The target is a (2Fe-2S) ferredoxin domain-containing protein from Cyanophyceae.

Target sequence: MVNASAGVGDTKRDRQVLICQNRTCLKQGSAAVLAKFLAVIRPNVTVIPTGCLGQCGSGPVVLLLPDKVWLHSVLQKDVPAIAERYCLKK

Starting minibinder sequence: GEIINLEIELPDGTVVTIQVEVDLDGKTYDEDNSREIIDIVKREVFARLRAEGLPFTKATRDNNVAIFQSKDGIEIEVFGTANGWLAIQNQ

In silico complex, binder last:
């Protein structure tokens, strides 16, 4: 059921942004980070709220795939630059 | 057990769909048990991939992301979400 939300014929998203929503990251503001990524999202990017990614002490944690770029201490204000640098490219 | 759905596109374009049931002994995934649970998920998914005859040769862990790689360049990441387990194919 959860995986069925993709658009018709559009399962080929090139990039995924994993944003930790575990308790510790939430206390550090990751809900606002998630909301901001959703607001700046592009069609080829899937934004995924995750459970614990293992680095919540340095949260909010964001993992960019496929490049495996781990970002720490991400603030809402950082999101547009992150999206421009990592999410707008093919 | 928890169900992990994998949809794997092989180099020839064939899509293989696999459901892996993982017994987490009633535990809910959280930061206190994440190390143990990711190790279980990694082991069980890797075993199933090999049982299906797929050419996966490497299973590693990058923090709480399980990563599976085949000799022909397929890569899959598996991780937990609020709605269950998700698998993404990078290659």
């Amino acid at each position: 059921m959860v995986n069925a939300s993709a658009g018709v014929g559009d399962t080929k998203r090139d990039r995924q942004v994993l944003i930790c929503q575990n308790r510790t990251c939430l206390k550090q503001g990751s809900a606002a980070v998630l909301a901001k990524f959703l607001a700046v999202i592009r069609p080829n990017v899937t934004v995924i709220p995750t459970g614990c990614l293992g680095q919540c002490g340095s949260g909010p944690v964001v993992l960019l795939l496929p490049d495996k770029v781990w970002l720490h201490s991400v603030l809402q204000k950082d999101v547009p630059a992150i999206a421009e640098r990592y999410c707008l490219k093919k | 057990g928890e169900i992990i759905n994998l949809e794997i596109e092989l180099p020839d374009g064939t899509v293989v769909t696999i459901q892996v049931e993982v017994d987490l002994d009633g535990k809910t995934y959280d930061e206190d048990n994440s190390r143990e649970i990711i190790d279980i998920v990694k082991r069980e998914v890797f075993a199933r991939l090999r049982a299906e005859g797929l050419p996966f040769t490497k299973a590693t862990r990058d923090n709480n992301v399980a990563i599976f790689q085949s000799k022909d360049g397929i890569e899959i990441e598996v991780f937990g979400t609020a709605n269950g387990w998700l698998a993404i194919q990078n290659q």

All structures and binding effects described here are predicted by computation, and none has been measured in the laboratory.

## Mutant 1: F79I and N83S

All told, the F79I/N83S mutant is predicted to bind the target more weakly. The binder's F79 sits on a strand and rests against target residues L18, I48 and T50. Isoleucine keeps L18 and T50 but loses I48, while loop position 83 makes no lasting contact as either asparagine or serine. The shorter reach at 79 is the likelier cause, although the mutations are not tested separately. The starting sequence remains the working design.

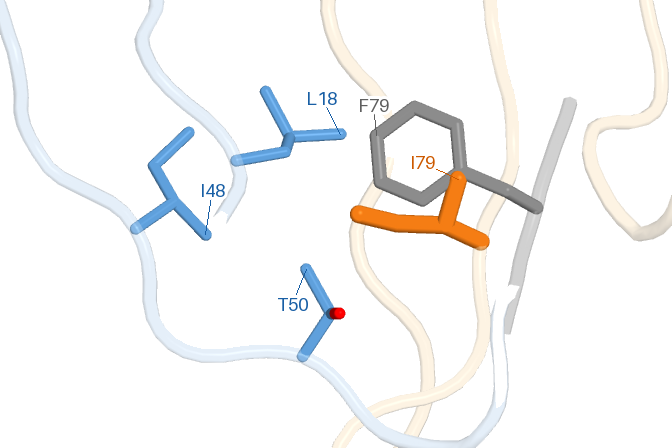
F79I beside target residues L18, I48 and T50, with the old side chain in gray, the new one in orange and the target's residues in blue. Dashes in these pictures mark polar contacts in a single prediction; the text goes by what most predictions agree on, which may be fewer bonds.

## Mutant 2: E31I and I88E

The E31I/I88E mutant is expected to bind much less strongly. In the working design, loop residue E31 hydrogen-bonds to the target's N22 and T24 and touches C52, while strand residue I88 lies against the target's Q16. The mutant cannot be placed reliably on the target, so its contacts are unknown. An isoleucine side chain cannot make E31's hydrogen bonds, and glutamate brings a charge to a packing position. Either could be responsible, and neither is kept.

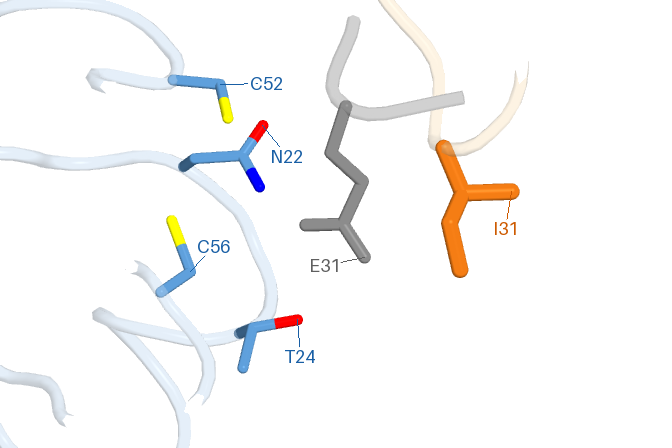
E31I with target residues N22, T24, C52 and C56, the mutant laid onto the earlier design's pose.

## Mutant 3: V65Q

The binder is changed by V65Q, and what follows is a large predicted loss of binding. The binder's V65, on a strand, leans against the target's W70. With glutamine there, no dependable binding arrangement emerges. Valine is compact, nonpolar and well suited to strands, so a longer polar side chain may fit poorly beside the tryptophan or unsettle the binder's sheet. Valine stays.

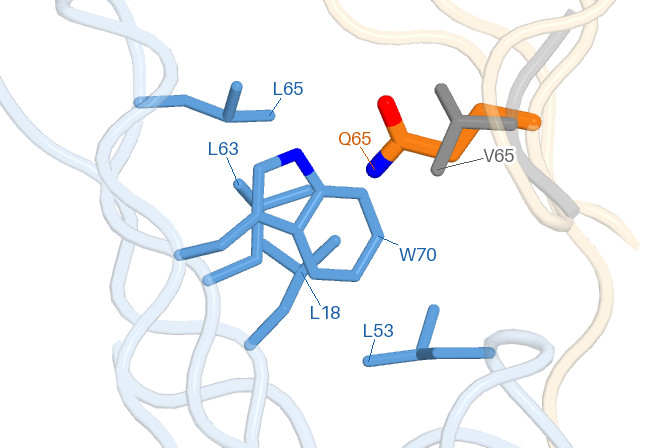
V65Q with target residues L18, L53, L63, L65 and W70, the mutant laid onto the earlier design's pose.

## Mutant 4: N64M and T81I

The expected effect of N64M with T81I on affinity is strongly detrimental. Both are loop positions in the binder. N64 hydrogen-bonds to the backbone of the target's C52, pairs backbone to backbone with L53, and fits against L53 and G54. T81 touches the target's T50.

The mutant's placement is too uncertain to read. Exposed backbone needs polar partners, and methionine is a poor substitute for asparagine's amide, which suggests an explanation without clearing T81I. Both mutations are dropped.

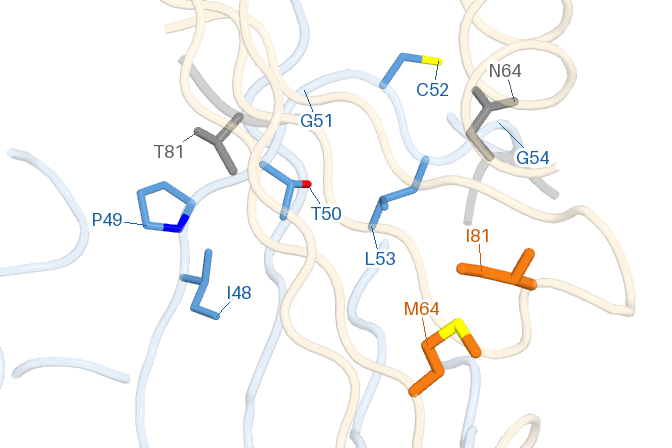
N64M and T81I near target residues I48 to G54, the mutant laid onto the earlier design's pose.

## Mutant 5: I67Y

Overall, the I67Y mutant is predicted to bind about as well as the working design. On its strand, the binder's residue 67 lies against the target's K68 as either isoleucine or tyrosine. Elsewhere, the binder's T81 loses touch with the target's T50. The ring finds no new partner, so the site appears to tolerate extra bulk without rewarding it. I67 is retained.

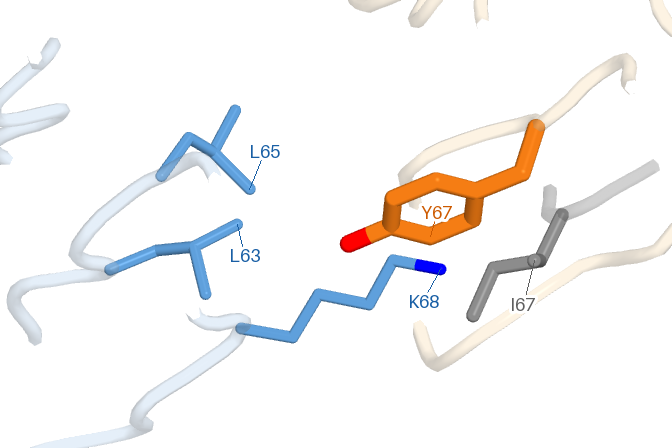
I67Y beside target residues L63, L65 and K68.

## Mutant 6: L86N

The L86N mutant is modelled as binding with roughly unchanged strength. The binder's strand residue L86 rests on the target's I48, which asparagine only grazes. A pairing of hydrophobic side chains can look important in a structure, yet this one seems to contribute little. With no gain on offer, the working design keeps L86.

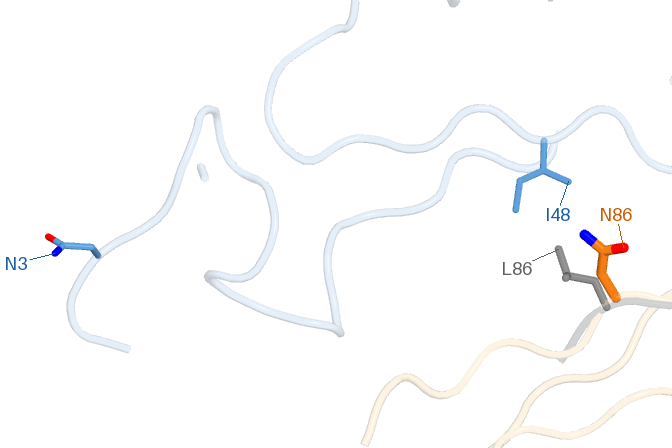
L86N with target residues N3 and I48.

## Mutant 7: G80H and N90P

G80H and N90P are introduced together, and the predicted result is enhanced binding. Strand residue 80 keeps its backbone hydrogen bond to the target's G51, and loop residue 90 still meets the target's P66. The new contacts lie elsewhere: the binder's D30 and D32 form salt bridges with the target's R23, and its E77 forms one with the target's K68.

Replacing glycine and introducing proline both restrict backbone motion, which may help hold the binder in a suitable shape. The local contacts do not explain the gain, and neither mutation can be credited alone. This mutant becomes the working design.

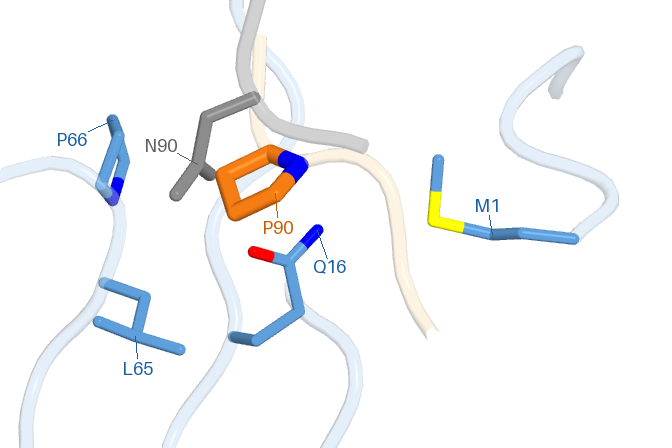
N90P with target residues M1, Q16, L65 and P66.

## Mutant 8: F79L

The computed effect of F79L on affinity is detrimental. Like isoleucine in mutant 1, leucine keeps contact with the target's L18 and T50 but gives up I48. New contacts from the binder's T81 to the target's I48, and from its E31 to the target's N22, do not make up the difference. Because this mutation stands alone, it strengthens the inference that position 79 needs the breadth of a ring as well as hydrophobicity. F79 stays.

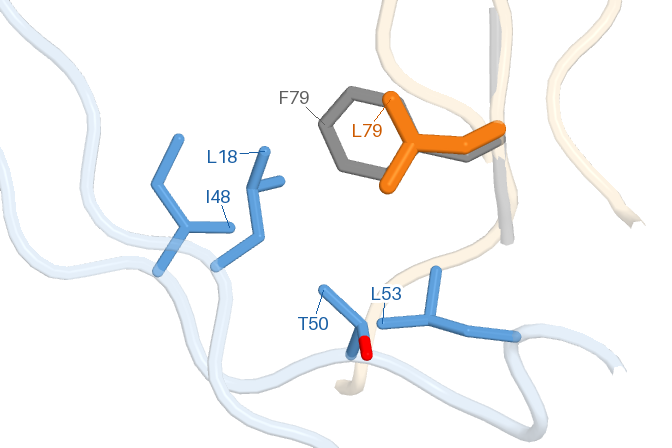
F79L among target residues L18, I48, T50 and L53.

## Mutant 9: D30N

On balance, the D30N mutant is expected to bind the target much as before. Removing the charge from this binder loop position breaks its salt bridge with the target's R23, and the neighboring D32 loses its bridge too. Meanwhile the binder's E9 pairs with the target's R13. The R23 bridges may be worth little, as is common for charge pairs exposed to water, or the new pair may compensate. D30N is not carried forward.

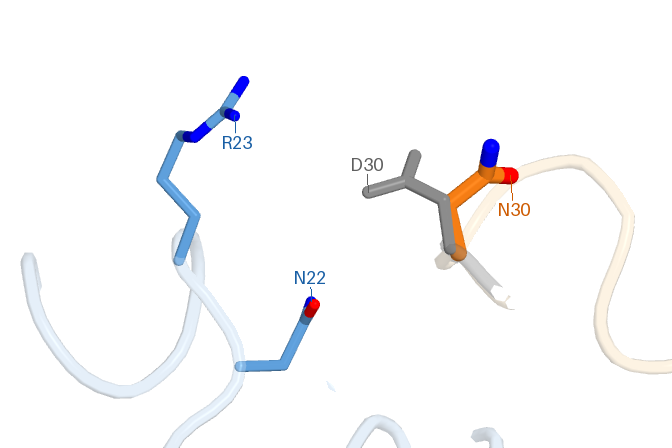
D30N beside target residues N22 and R23.

## Mutant 10: E77F

The E77F mutant is predicted to bind more strongly. The binder's strand residue E77 touches the target's L65 and forms a salt bridge with K68. Phenylalanine gives up that bridge but spreads across L65, P66 and K68. The binder's I67 also gains contact with the target's K68, and its P90 with Q16, while the bridges to R23 disappear.

Leucine, proline and the hydrocarbon stem of lysine together offer a largely nonpolar surface, which plausibly suits a ring better than a carboxylate. E77F joins the working design.

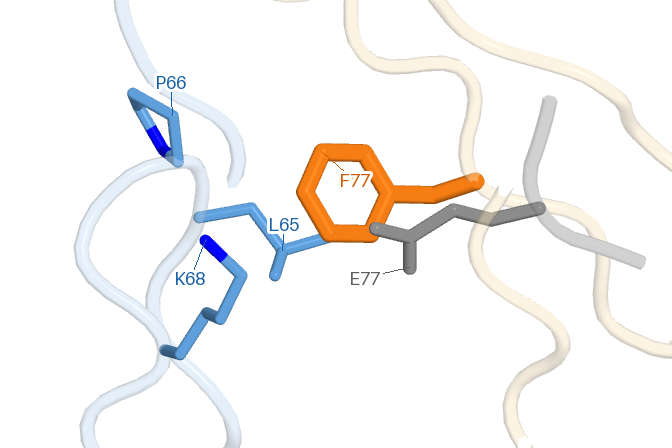
E77F against target residues L65, P66 and K68.

## Mutant 11: E7F and E75F

The binder receives E7F and E75F, and its predicted binding is severely impaired. Both positions lie on strands. E7 had touched the target's M1, whereas F7 meets Q16. E75 had formed a salt bridge with the target's K68, whereas F75 finds no stable partner. The whole binder shifts, and its I67 comes away from K68.

Losing the charge at 75 may matter, but the ring at 7 could also be drawing the binder out of place. Both glutamates are retained.

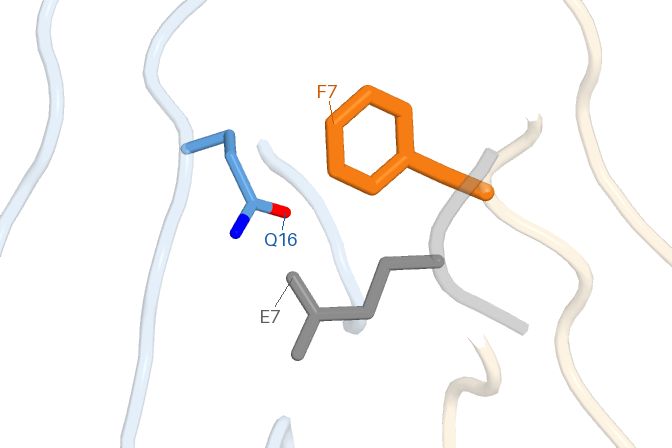
E7F beside the target's Q16, with the old binder laid onto the new pose.

## Mutant 12: I88S

Little or no effect on affinity is expected from I88S. In the working design, I88 touches the target's Q16 and I48. Serine exchanges this packing for a hydrogen bond to Q16. Elsewhere, the binder's E7 and E9 form salt bridges with the target's K12 and R13 respectively, and its P90 reaches the target's L65. The gains appear roughly to offset the lost packing, and the working design is unchanged.

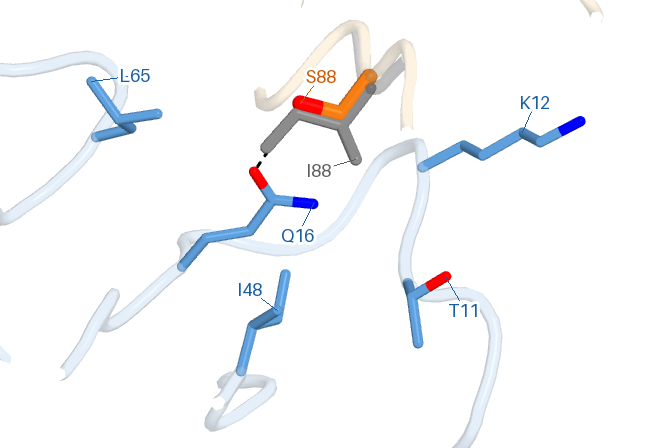
I88S with target residues T11, K12, Q16, I48 and L65.

## Mutant 13: F77L

Taken as a whole, the F77L mutant is predicted to bind no differently to speak of. Leucine holds on to the target's L65 but no longer covers P66 or K68. The binder's P90 leaves the target's Q16, while its D30 and E31 pick up contacts with R23. This refines the reading of mutant 10: a sizeable nonpolar group against L65 may matter more than the ring's full reach. F77 remains in place.

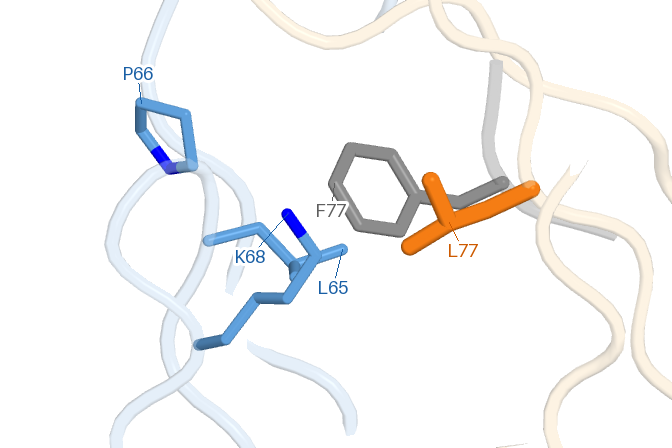
F77L beside target residues L65, P66 and K68.

## Mutant 14: E9R and N63G

The E9R/N63G mutant is expected to bind about as strongly as the working design. Strand residue E9, here paired with the target's K12, loses its salt bridge when its charge is reversed. Loop residue N63 lies against the target's Q55 and W70, whereas glycine only brushes these and L53. Neither side chain seems essential, although opposing effects could be hidden within the pair. Neither mutation is adopted.

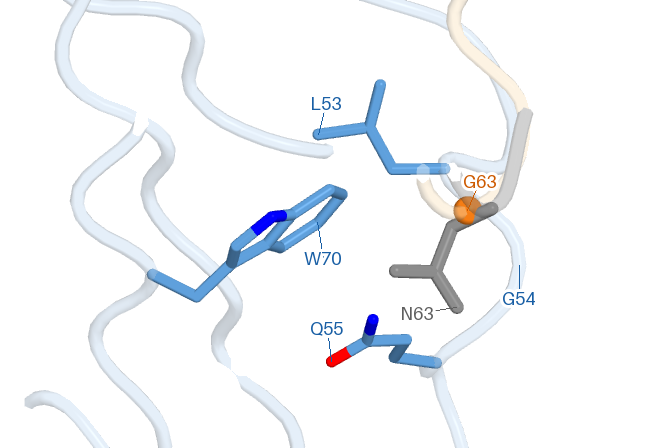
N63G near target residues L53, G54, Q55 and W70.

## Mutant 15: I88T

The binder is changed by I88T, and the prediction is an improvement in binding. Threonine gives up isoleucine's contact with the target's I48, but it hydrogen-bonds to Q16 while nestling against both Q16 and K12. Next door, the binder's Q89 gains a backbone hydrogen bond with the target's K12. Its E9 also pairs with the target's R13, and its N64 meets C52.

Serine made the Q16 hydrogen bond too, without a net benefit. Threonine probably does better because it combines that hydroxyl with a branched, strand-favoring shape like isoleucine's. I88T enters the working design.

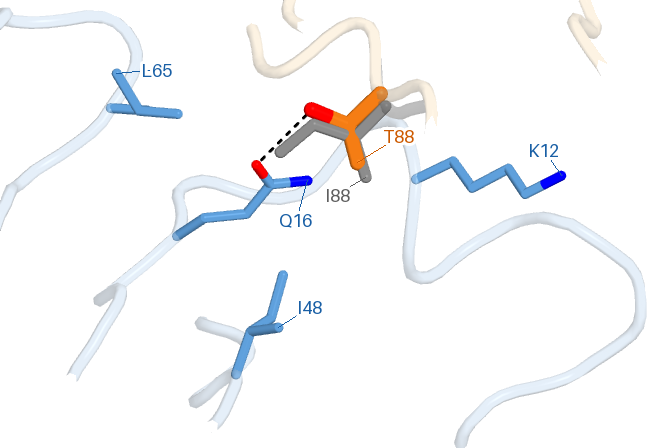
I88T among target residues K12, Q16, I48 and L65.

## Mutant 16: I67V and E75A

The predicted effect of I67V with E75A on affinity is unfavorable. Both binder residues engage the target's K68, I67 by packing and E75 through a salt bridge, and neither shorter replacement keeps a steady hold on the target. The binder's T88 also loses its contact with the target's K12. Weaker support around K68 is a reasonable explanation, though the cost cannot be divided between the mutations. Both are set aside.

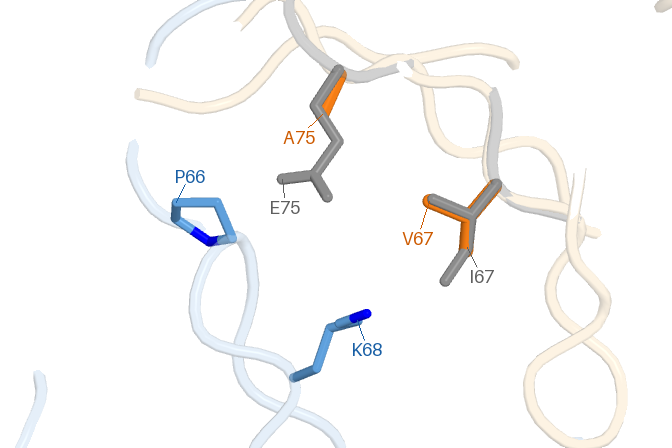
E75A and I67V near target residues P66 and K68.

## Mutant 17: F77A and T88I

All told, the F77A/T88I mutant is expected to bind less tightly. Alanine hardly reaches the target's L65 and leaves P66 and K68. Isoleucine at 88 regains the target's I48 but loses the Q16 hydrogen bond and the K12 contact, and the binder's Q89 no longer pairs with K12. Renewed bridges to the target's R23 and contact between the binder's V65 and the target's W70 do not compensate.

Undoing I88T should already carry a cost, so the share due to F77A is unknown. The working design keeps F77 and T88.

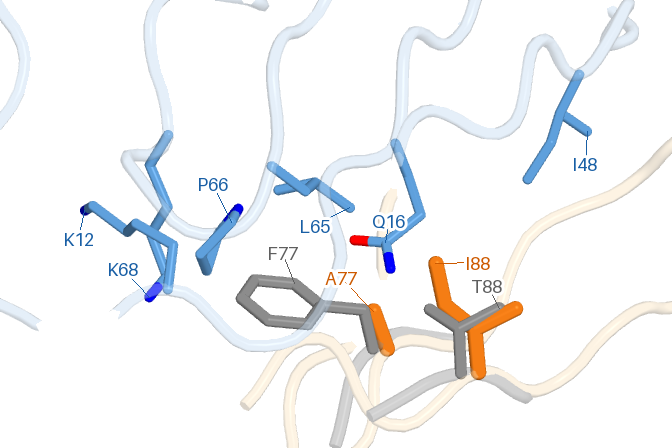
T88I and F77A with target residues K12, Q16, I48, L65, P66 and K68.

## What the target wants from a binder

The best design is mutant 15, which carries E77F, G80H, I88T and N90P. It has a confidently modelled interface and is predicted to bind far more strongly than the starting design.

Final sequence: GEIINLEIELPDGTVVTIQVEVDLDGKTYDEDNSREIIDIVKREVFARLRAEGLPFTKATRDNNVAIFQSKDGIEIFVFHTANGWLATQPQ

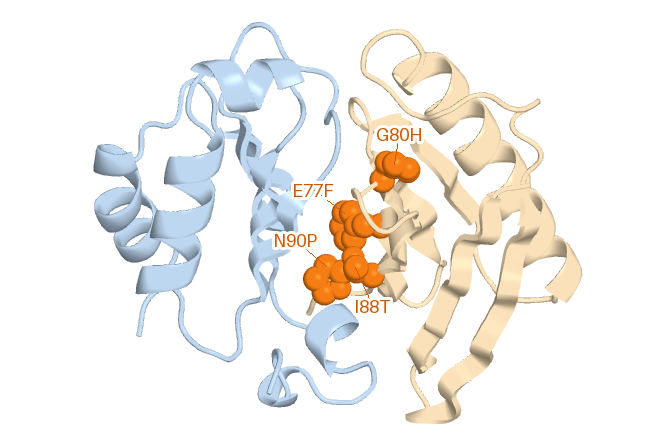
The final complex, with the target in pale blue, the binder in pale orange and the side chains that differ from the start as orange spheres.

The predictions favor nonpolar coverage of two target patches: phenylalanine at binder position 79 across L18, I48 and T50, and phenylalanine or leucine at 77 against L65. Beside the target's Q16, they favor threonine at 88, which can both pack and hydrogen-bond. H80 and P90 are favored as a pair.

They also support keeping the binder's E31 facing the target's N22 and T24, N64 along the backbone of C52 and L53, and I67 and E75 around K68, though the losses here all come from paired mutations. Binder positions 9, 30, 63 and 86 look more forgiving, and salt bridges to the target's R23 appear dispensable.

The changes to avoid, according to the predictions, are glutamine in place of the binder's compact V65, a smaller aliphatic side chain at 79, shortening 67 and 75 together, and the combinations E31I/I88E, N64M/T81I and E7F/E75F.